Biochemist: What is the target, and where does the nanobody sit on it?

Structural biologist: It is a MerR family transcriptional regulator from Flavobacteriaceae, possibly just one domain of it. The modelled site is mostly helical, with a short strand and loop near the N-terminus, and mixes hydrophobic side chains with charged ones.

Biochemist: The target sequence is: MDTQLIHLNDFCTSYEIEITFITELYNYDIIELKRVDDHQFIPLEELPKVEKMVRLHQDLNINIEGLEAVHQLLERNSAMQEELRLLKQKLNRLDAI

The starting nanobody, 120 residues long, is: EVQLLESGGGEVQPGGSLRLSCAASGFTFSDYNMSWYRQAPGKQREWVSVITSGGFAFYAESVKGRFTISRDNAKNTLYLQMSSLRAEDTAVYYCAKISTDFFDGFPDYWGQGTLVTVKP

This is the structural model for those sequences.
């Protein structure tokens, strides 16, 4: 399994965001980062989430604590949607003729 | 129907250049991150580059400084400019549309690929 990685410095330069903000996202368990040797990277699959968190911060002035709350609420919503999907699947089996 | 059609592959000498194109249809191209992947014979498909909907580009370390990804949203076309080509760049190159799922940044559609051969 290949891990595709984006260098953290390249991301921060492109989005004009401080590296410390991204490391705070990691410290709050909002995103994943990988360390290879002395360099930090954003896993490719994390890019949409990291982009969204940065935009919420830059465009709406949401601070790190607010982003943690947003992330926790989104995770709860995703978990409830998955549970609902599984319950609907079970219900469809019970309704089968 | 999402369709991705790559072109521009061919045979080139080491140190040469090629420009790949990917014609996209069936979705709002400008809303999506787009990516290039490649697959050498007998190897797993590997990521080459991504360009975001906002136009920011990121590269695998093995191609950084040699390849340039770009997009033309008016033409619904993704590009990969390859220079300083090496034998290890020989592969089928694939265009990929990236999912907009908040928790899933993986490719959801692929093109058929275009073959790039760098002569030893």
């Amino acid at each position: 399994m290949d891990t595709q990685l984006i260098h953290l410095n390249d991301f921060c330069t492109s989005y004009e965001i401080e590296i410390t903000f991204i490391t705070e996202l990691y410290n709050y368990d909002i995103i994943e980062l990988k360390r290879v040797d002395d360099h930090q990277f954003i896993p490719l699959e994390e890019l949409p989430k990291v982009e969204k968190m940065v935009r919420l911060h830059q465009d709406l002035n949401i601070n790190i604590e607010g982003l943690e709350a947003v992330h926790q609420l989104l995770e709860r919503n995703s978990a409830m949607q998955e549970e609902l999907r599984l319950l609907k699947q079970k219900l469809n089996r019970l309704d089968a003729i | 129907e999402v369709q991705l059609l790559e072109s521009g592959g061919g045979e080139v000498q080491p140190g040469g250049s090629l420009r790949l194109s990917c014609a996209a249809s069936g979705f709002t191209f400008s809303d999506y991150n787009m990516s290039w992947y490649r697959q050498a014979p007998g190897k797993q498909r590997e990521w080459v580059s991504v360009i975001t909907s906002g136009g920011f580009a990121f590269y695998a370390e093995s191609v950084k400084g040699r390849f340039t990804i770009s997009r033309d949203n008016a033409k619904n076309t993704l590009y990969l400019q390859m220079s300083s080509l090496r034998a290890e760049d020989t592969a089928v190159y694939y265009c990929a549309k990236i999912s907009t799922d908040f928790f899933d940044g993986f490719p959801d559609y692929w093109g058929q690929g275009t073959l790039v051969t760098v002569k030893p």

How should I read the comparisons?

Structural biologist: The interfaces are built by a model, and the effects on binding are predicted from them, so neither is measured. Each variant is compared with the current lead, initially the starting design. Numbering runs sequentially along each chain, without an antibody scheme.

Biochemist: What does F58→N in the binder's CDR2 do?

Structural biologist: It comes out far behind in the prediction. The binder's F58 lies against target I6, D10, F11, S14, Y15 and L47, whereas with asparagine the model finds no reliable placement. A small polar amide probably cannot stand in for a ring on this largely hydrophobic patch.

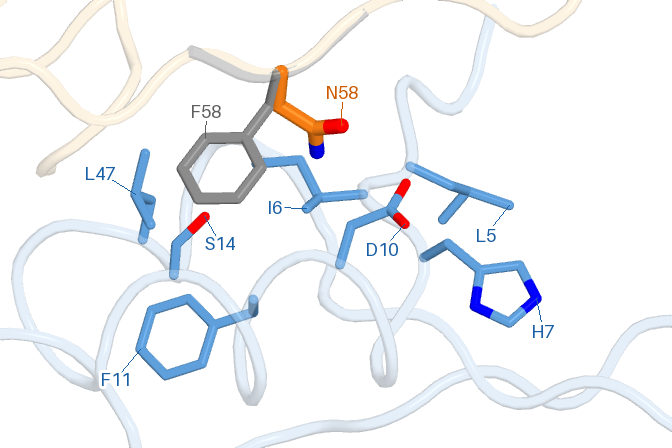
F58→N laid onto the earlier design's pose near target I6, D10, F11, S14 and L47, with the old side chain gray, the new one orange and target residues blue. Dashes in these pictures mark polar contacts in a single prediction; the text follows the consensus of the predictions, so the two can differ.

Biochemist: And V50→I, also in CDR2?

Structural biologist: The prediction puts it about level. Valine touches target L44, and isoleucine reaches L47 as well. The extra carbon seems to fit among these leucines without offering an advantage, so valine stays.

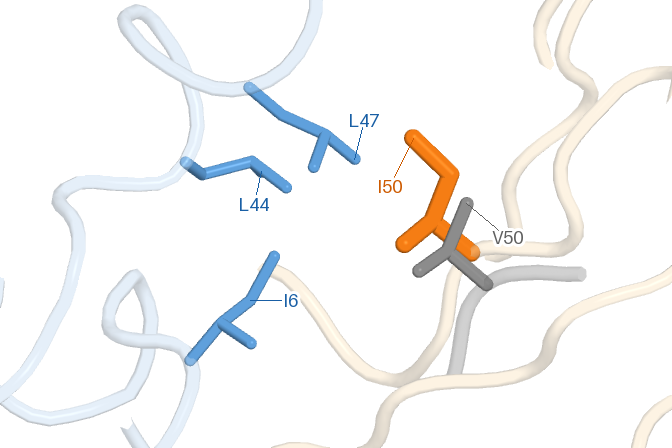
V50→I beside target I6, L44 and L47.

Biochemist: How about F102→L in CDR3?

Structural biologist: That comes out ahead in the prediction and becomes the current lead. Phenylalanine rests on target K49, K52 and L74. Leucine sits against P48 and K52, while the binder's neighbouring F103 picks up target H71. A smaller side chain may let the loop settle more comfortably against the helices.

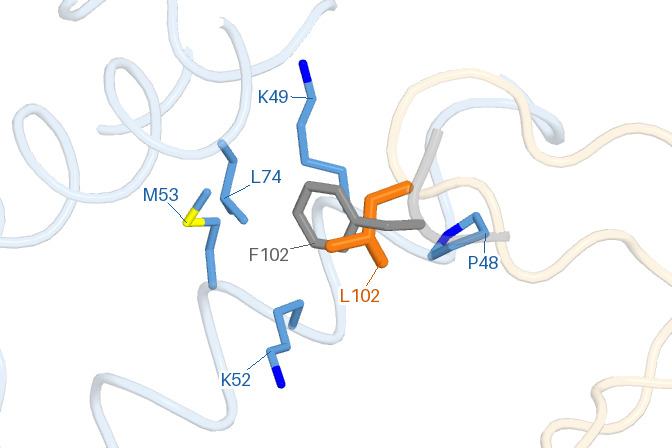
F102→L among target P48, K49, K52 and L74.

Biochemist: What happens with F58→I?

Structural biologist: It falls far behind the current lead in the prediction. The ring's contacts, from target I6 and F11 across to Y15 and L47, give way to an uncertain pose. Isoleucine is hydrophobic too, so I infer that this patch needs the breadth of a flat ring as well as a nonpolar surface.

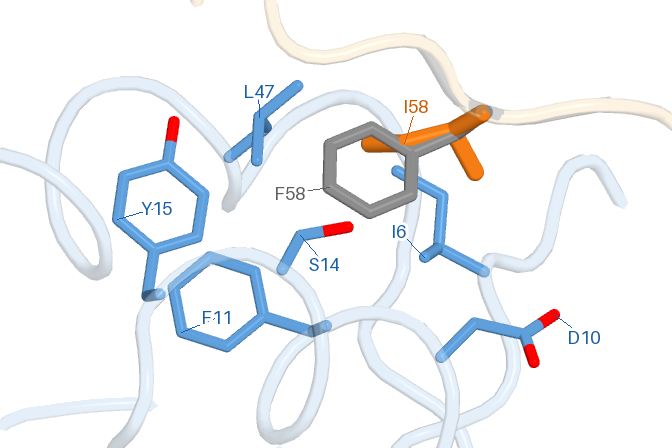
F58→I laid onto the earlier design's pose, with target I6, D10, F11, S14, Y15 and L47.

Biochemist: And V50→M?

Structural biologist: This variant also lands far behind in the prediction. In the current lead, the binder's V50 meets target L44 and L47, but methionine yields no dependable pose. Its longer, flexible chain may be hard to accommodate where a compact one fits, though there are no new contacts to confirm that.

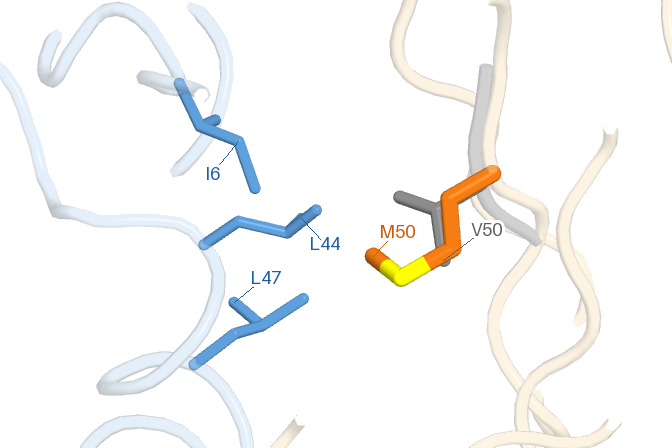
V50→M with target I6, L44 and L47.

Biochemist: What about F56→Y in CDR2?

Structural biologist: It is roughly even in the prediction, so phenylalanine remains. Either ring leans on target S14 and Y15. Tyrosine's hydroxyl could form a hydrogen bond, but it shows no such partner here.

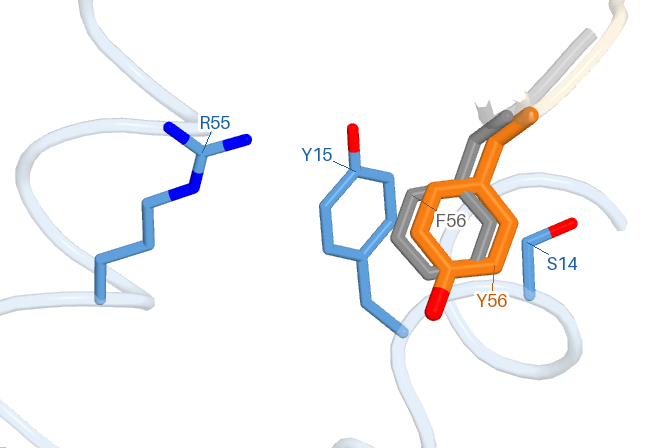
F56→Y near target S14, Y15 and R55.

Biochemist: How does F106→G in CDR3 fare?

Structural biologist: The prediction places it ahead, and it joins L102 in the current lead. Phenylalanine lies against target E45, which glycine only grazes, and the binder's framework W47 gains contact with target L5. A bulky ring may be a poor neighbour for that acidic side chain, or glycine may free the loop to adjust. The swap does not separate those explanations.

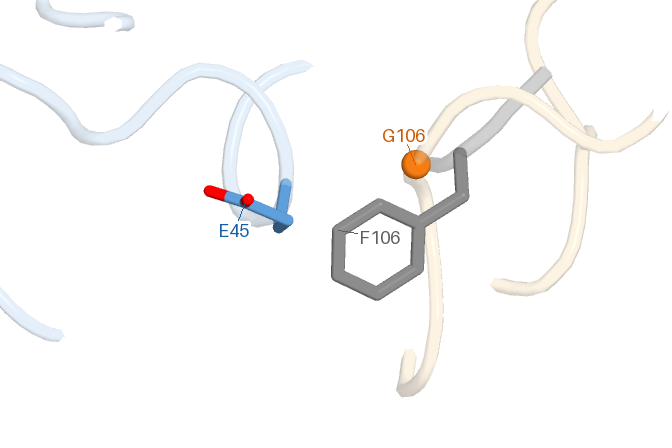
F106→G next to target E45.

Biochemist: What does F58→K give?

Structural biologist: A variant that comes out far behind in the prediction. Where phenylalanine covers target I6, D10, F11, S14 and Y15, lysine leaves the binder without a trustworthy placement. It could in principle pair with target D10, but a flexible, charged chain presumably cannot cover the surrounding hydrophobic surface.

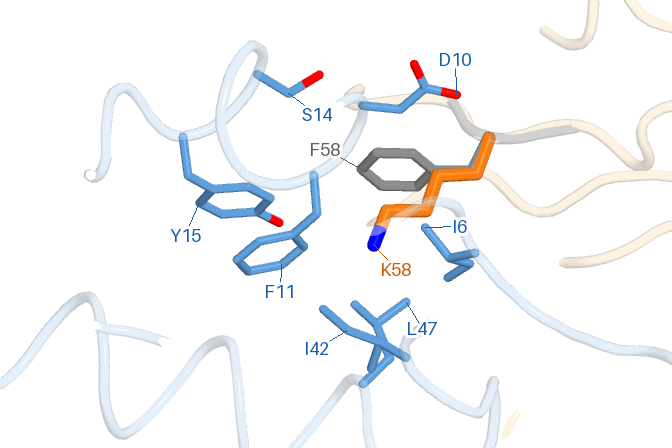
F58→K laid onto the earlier design's pose, with target I6, D10, F11, S14 and Y15.

Biochemist: And D101→P in CDR3?

Structural biologist: In the prediction it drops far behind. Aspartate only brushes target S78, and proline only brushes target P48. Elsewhere, binder F58 gains target L47, but binder Y37 loses its hydrogen bond to target Q4, and binder W47 loses target L5. Proline restricts the backbone, so it may reshape CDR3 and shift the framework off the target's N-terminal segment.

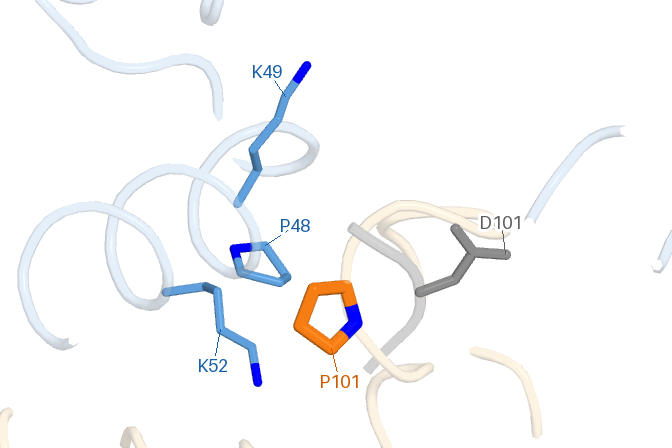
D101→P with the old binder laid onto the new pose, near target P48, K49 and K52.

Biochemist: Where does V50→W come out?

Structural biologist: Far behind in the prediction. Tryptophan keeps valine's contacts with target L44 and L47 and adds P48, while binder F58 gains target L47 but loses S14. The hydrogen bond from binder Y37 to target Q4 disappears, as does the contact between binder W47 and target L5. The large ring probably acts as a wedge, touching more locally while displacing its neighbours.

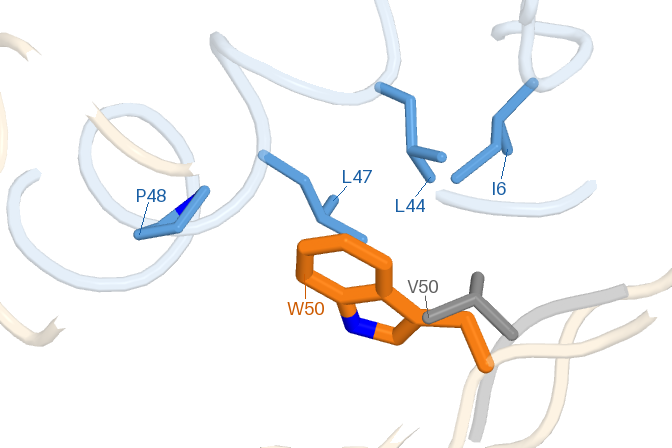
V50→W among target I6, L44, L47 and P48.

Biochemist: And F58→W?

Structural biologist: It comes out behind in the prediction, though less severely than the other swaps there. Tryptophan retains target I6, D10, F11, S14 and Y15, adds L47 and forms a hydrogen bond to S14. Those contacts do not explain the setback. My inference is that an aromatic ring preserves the pose, but phenylalanine's size suits the patch better.

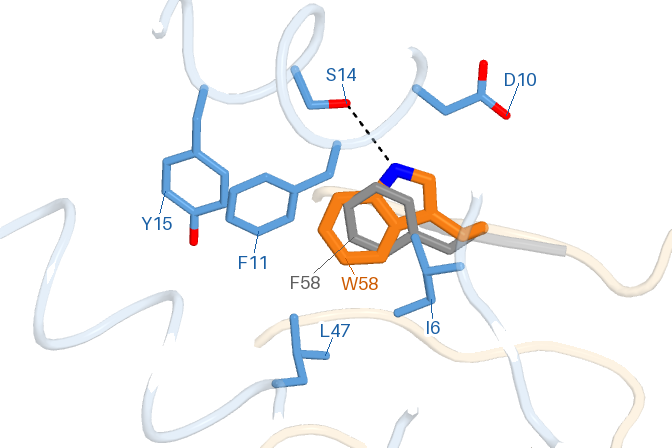
F58→W with target I6, D10, F11, S14, Y15 and L47.

Biochemist: What about I98→L in CDR3?

Structural biologist: That moves ahead in the prediction and is carried forward with L102 and G106. Isoleucine scarcely reaches target L44, whereas leucine packs against it, and binder G105 gains a backbone-to-backbone hydrogen bond with target E45. In exchange, binder N33 loses its hydrogen bond to target E51, and binder F103 leaves target H71. Moving the side chain's branch outward appears to seat the loop well enough to outweigh those losses.

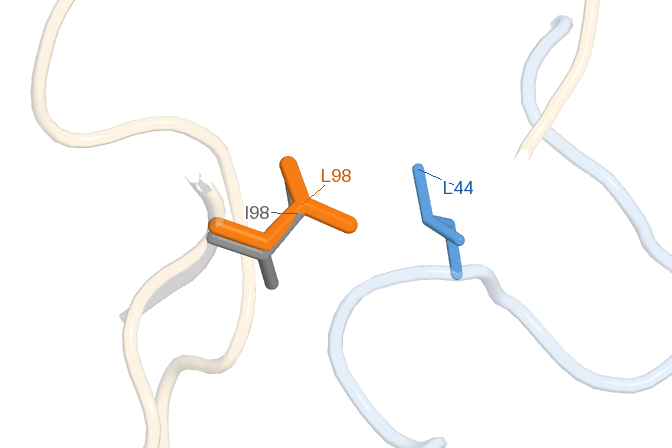
I98→L beside target L44.

Biochemist: How does L102→E compare?

Structural biologist: The two are about level in the prediction, and leucine stays. In the current lead it touches target P48, K52 and L74. Glutamate touches K49, K52 and L74 and forms a salt bridge with K52, while binder F103 regains target H71. The charge pairing may simply offset the cost of drawing a carboxylate partly out of water.

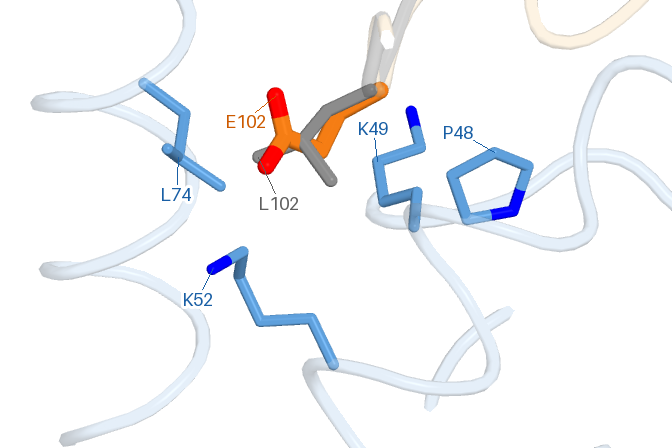
L102→E among target P48, K49, K52 and L74.

Biochemist: And G105→E, along the same loop?

Structural biologist: The prediction leaves it far behind. Glycine's backbone hydrogen bond with target E45 is replaced by simple packing, and the new carboxylate sits close to target E46. Binder L98 loses target L44, although binder V50 and F103 gain target L47 and H71, respectively. Charge repulsion and added bulk plausibly push this stretch of loop out of place.

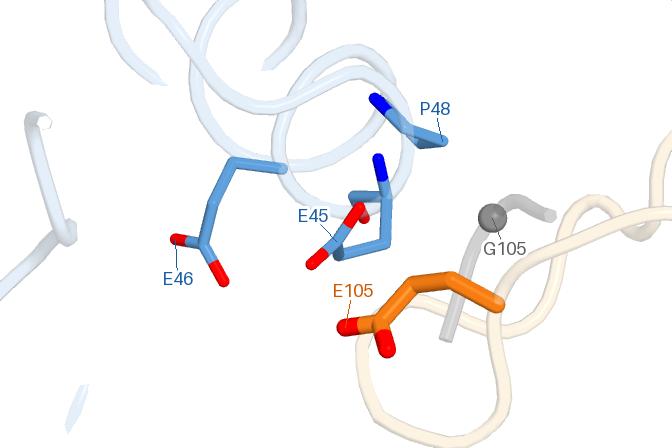
G105→E near target E45, E46 and P48.

Biochemist: What happens with F56→T?

Structural biologist: It roughly ties with the current lead in the prediction and is not kept. Threonine holds on to target Y15 but gives up S14, and binder V50 picks up target L47. Since tyrosine and threonine both serve, this position seems fairly indifferent to having a ring.

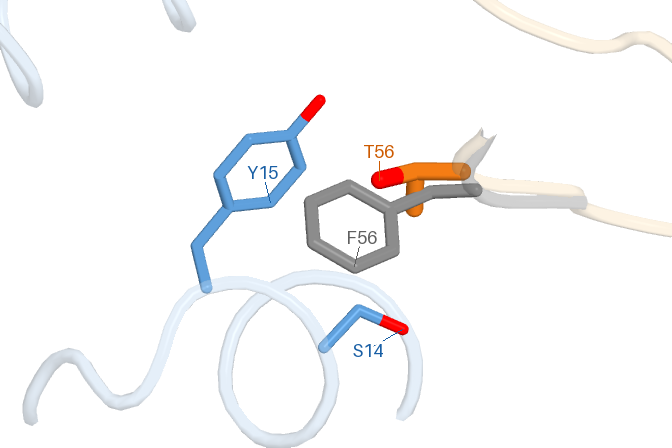
F56→T beside target S14 and Y15.

Biochemist: What about L102→D?

Structural biologist: It comes out about even in the prediction, so leucine remains. Aspartate trades leucine's contacts with target P48 and L74 for K49, and keeps K52, now with a salt bridge. As with glutamate, this lysine-rich surface seems to accept an acid about as readily as a modest hydrophobic group.

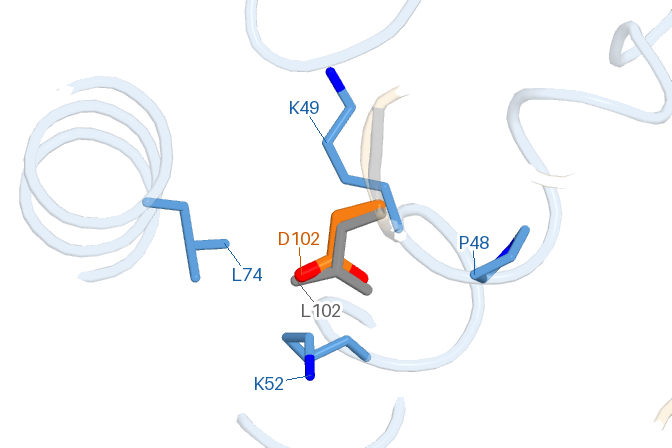
L102→D with target P48, K49, K52 and L74.

Biochemist: And T52→V in CDR2?

Structural biologist: The prediction is essentially unchanged, and threonine stays. It only skims target Y15, L47 and E51, while valine rests against L47. The side chains are similar in shape, and exchanging a hydroxyl for a methyl apparently matters little here.

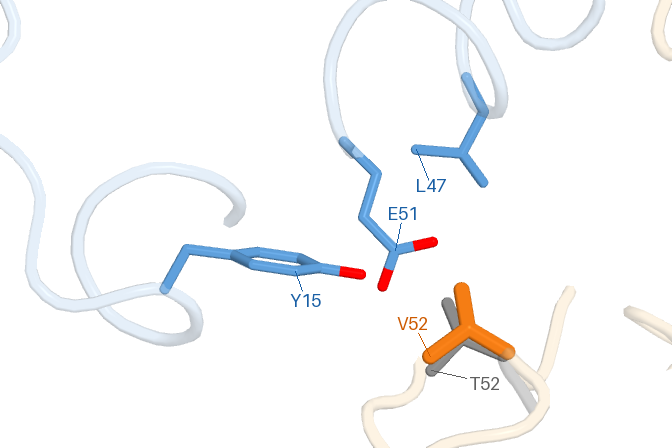
T52→V near target Y15, L47 and E51.

Biochemist: Which design ranks highest overall?

Structural biologist: The one carrying I98→L + F102→L + F106→G. It comes out far ahead of the start in the prediction, with a confidently modelled interface.

Its sequence is: EVQLLESGGGEVQPGGSLRLSCAASGFTFSDYNMSWYRQAPGKQREWVSVITSGGFAFYAESVKGRFTISRDNAKNTLYLQMSSLRAEDTAVYYCAKLSTDLFDGGPDYWGQGTLVTVKP

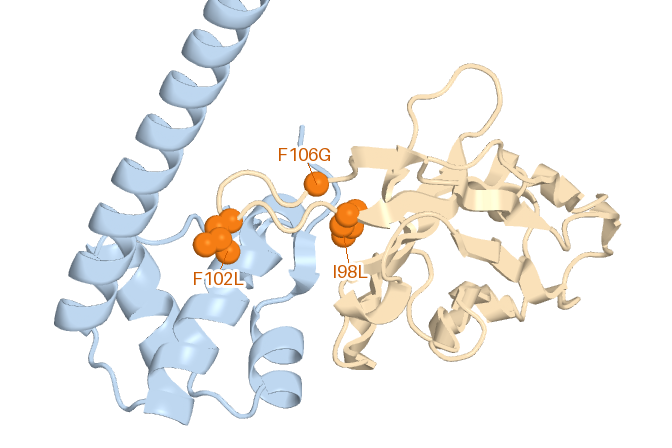
The whole final complex, with the target pale blue, the binder pale orange and I98→L + F102→L + F106→G shown as orange spheres.

Biochemist: So what does this target want from a binder?

Structural biologist: The predictions favor phenylalanine at binder position 58, covering the patch around target I6, F11 and Y15. Near target L44, they favor a compact, branched valine or isoleucine at binder position 50 and leucine at 98. The framework takes part too: binder Y37 hydrogen-bonds to target Q4, binder W47 lies on target Q4, L5 and L44, and binder K64 pairs with target D10, though no swap tests these directly.

In CDR3, they favor glycine at 105 and 106, beside target E45, and leucine or an acid at 102, facing target K52, with binder F103 resting on target L74, E75 and S78. Binder positions 52 and 56 tolerate the alternatives tried.

The predictions disfavor replacing the binder's F58, long or bulky side chains at 50, phenylalanine at 102 or 106, proline at 101, and glutamate at 105 next to the target's acidic pair. Overall, they seem to reward a side chain that fits its space more than one that merely touches more of the target.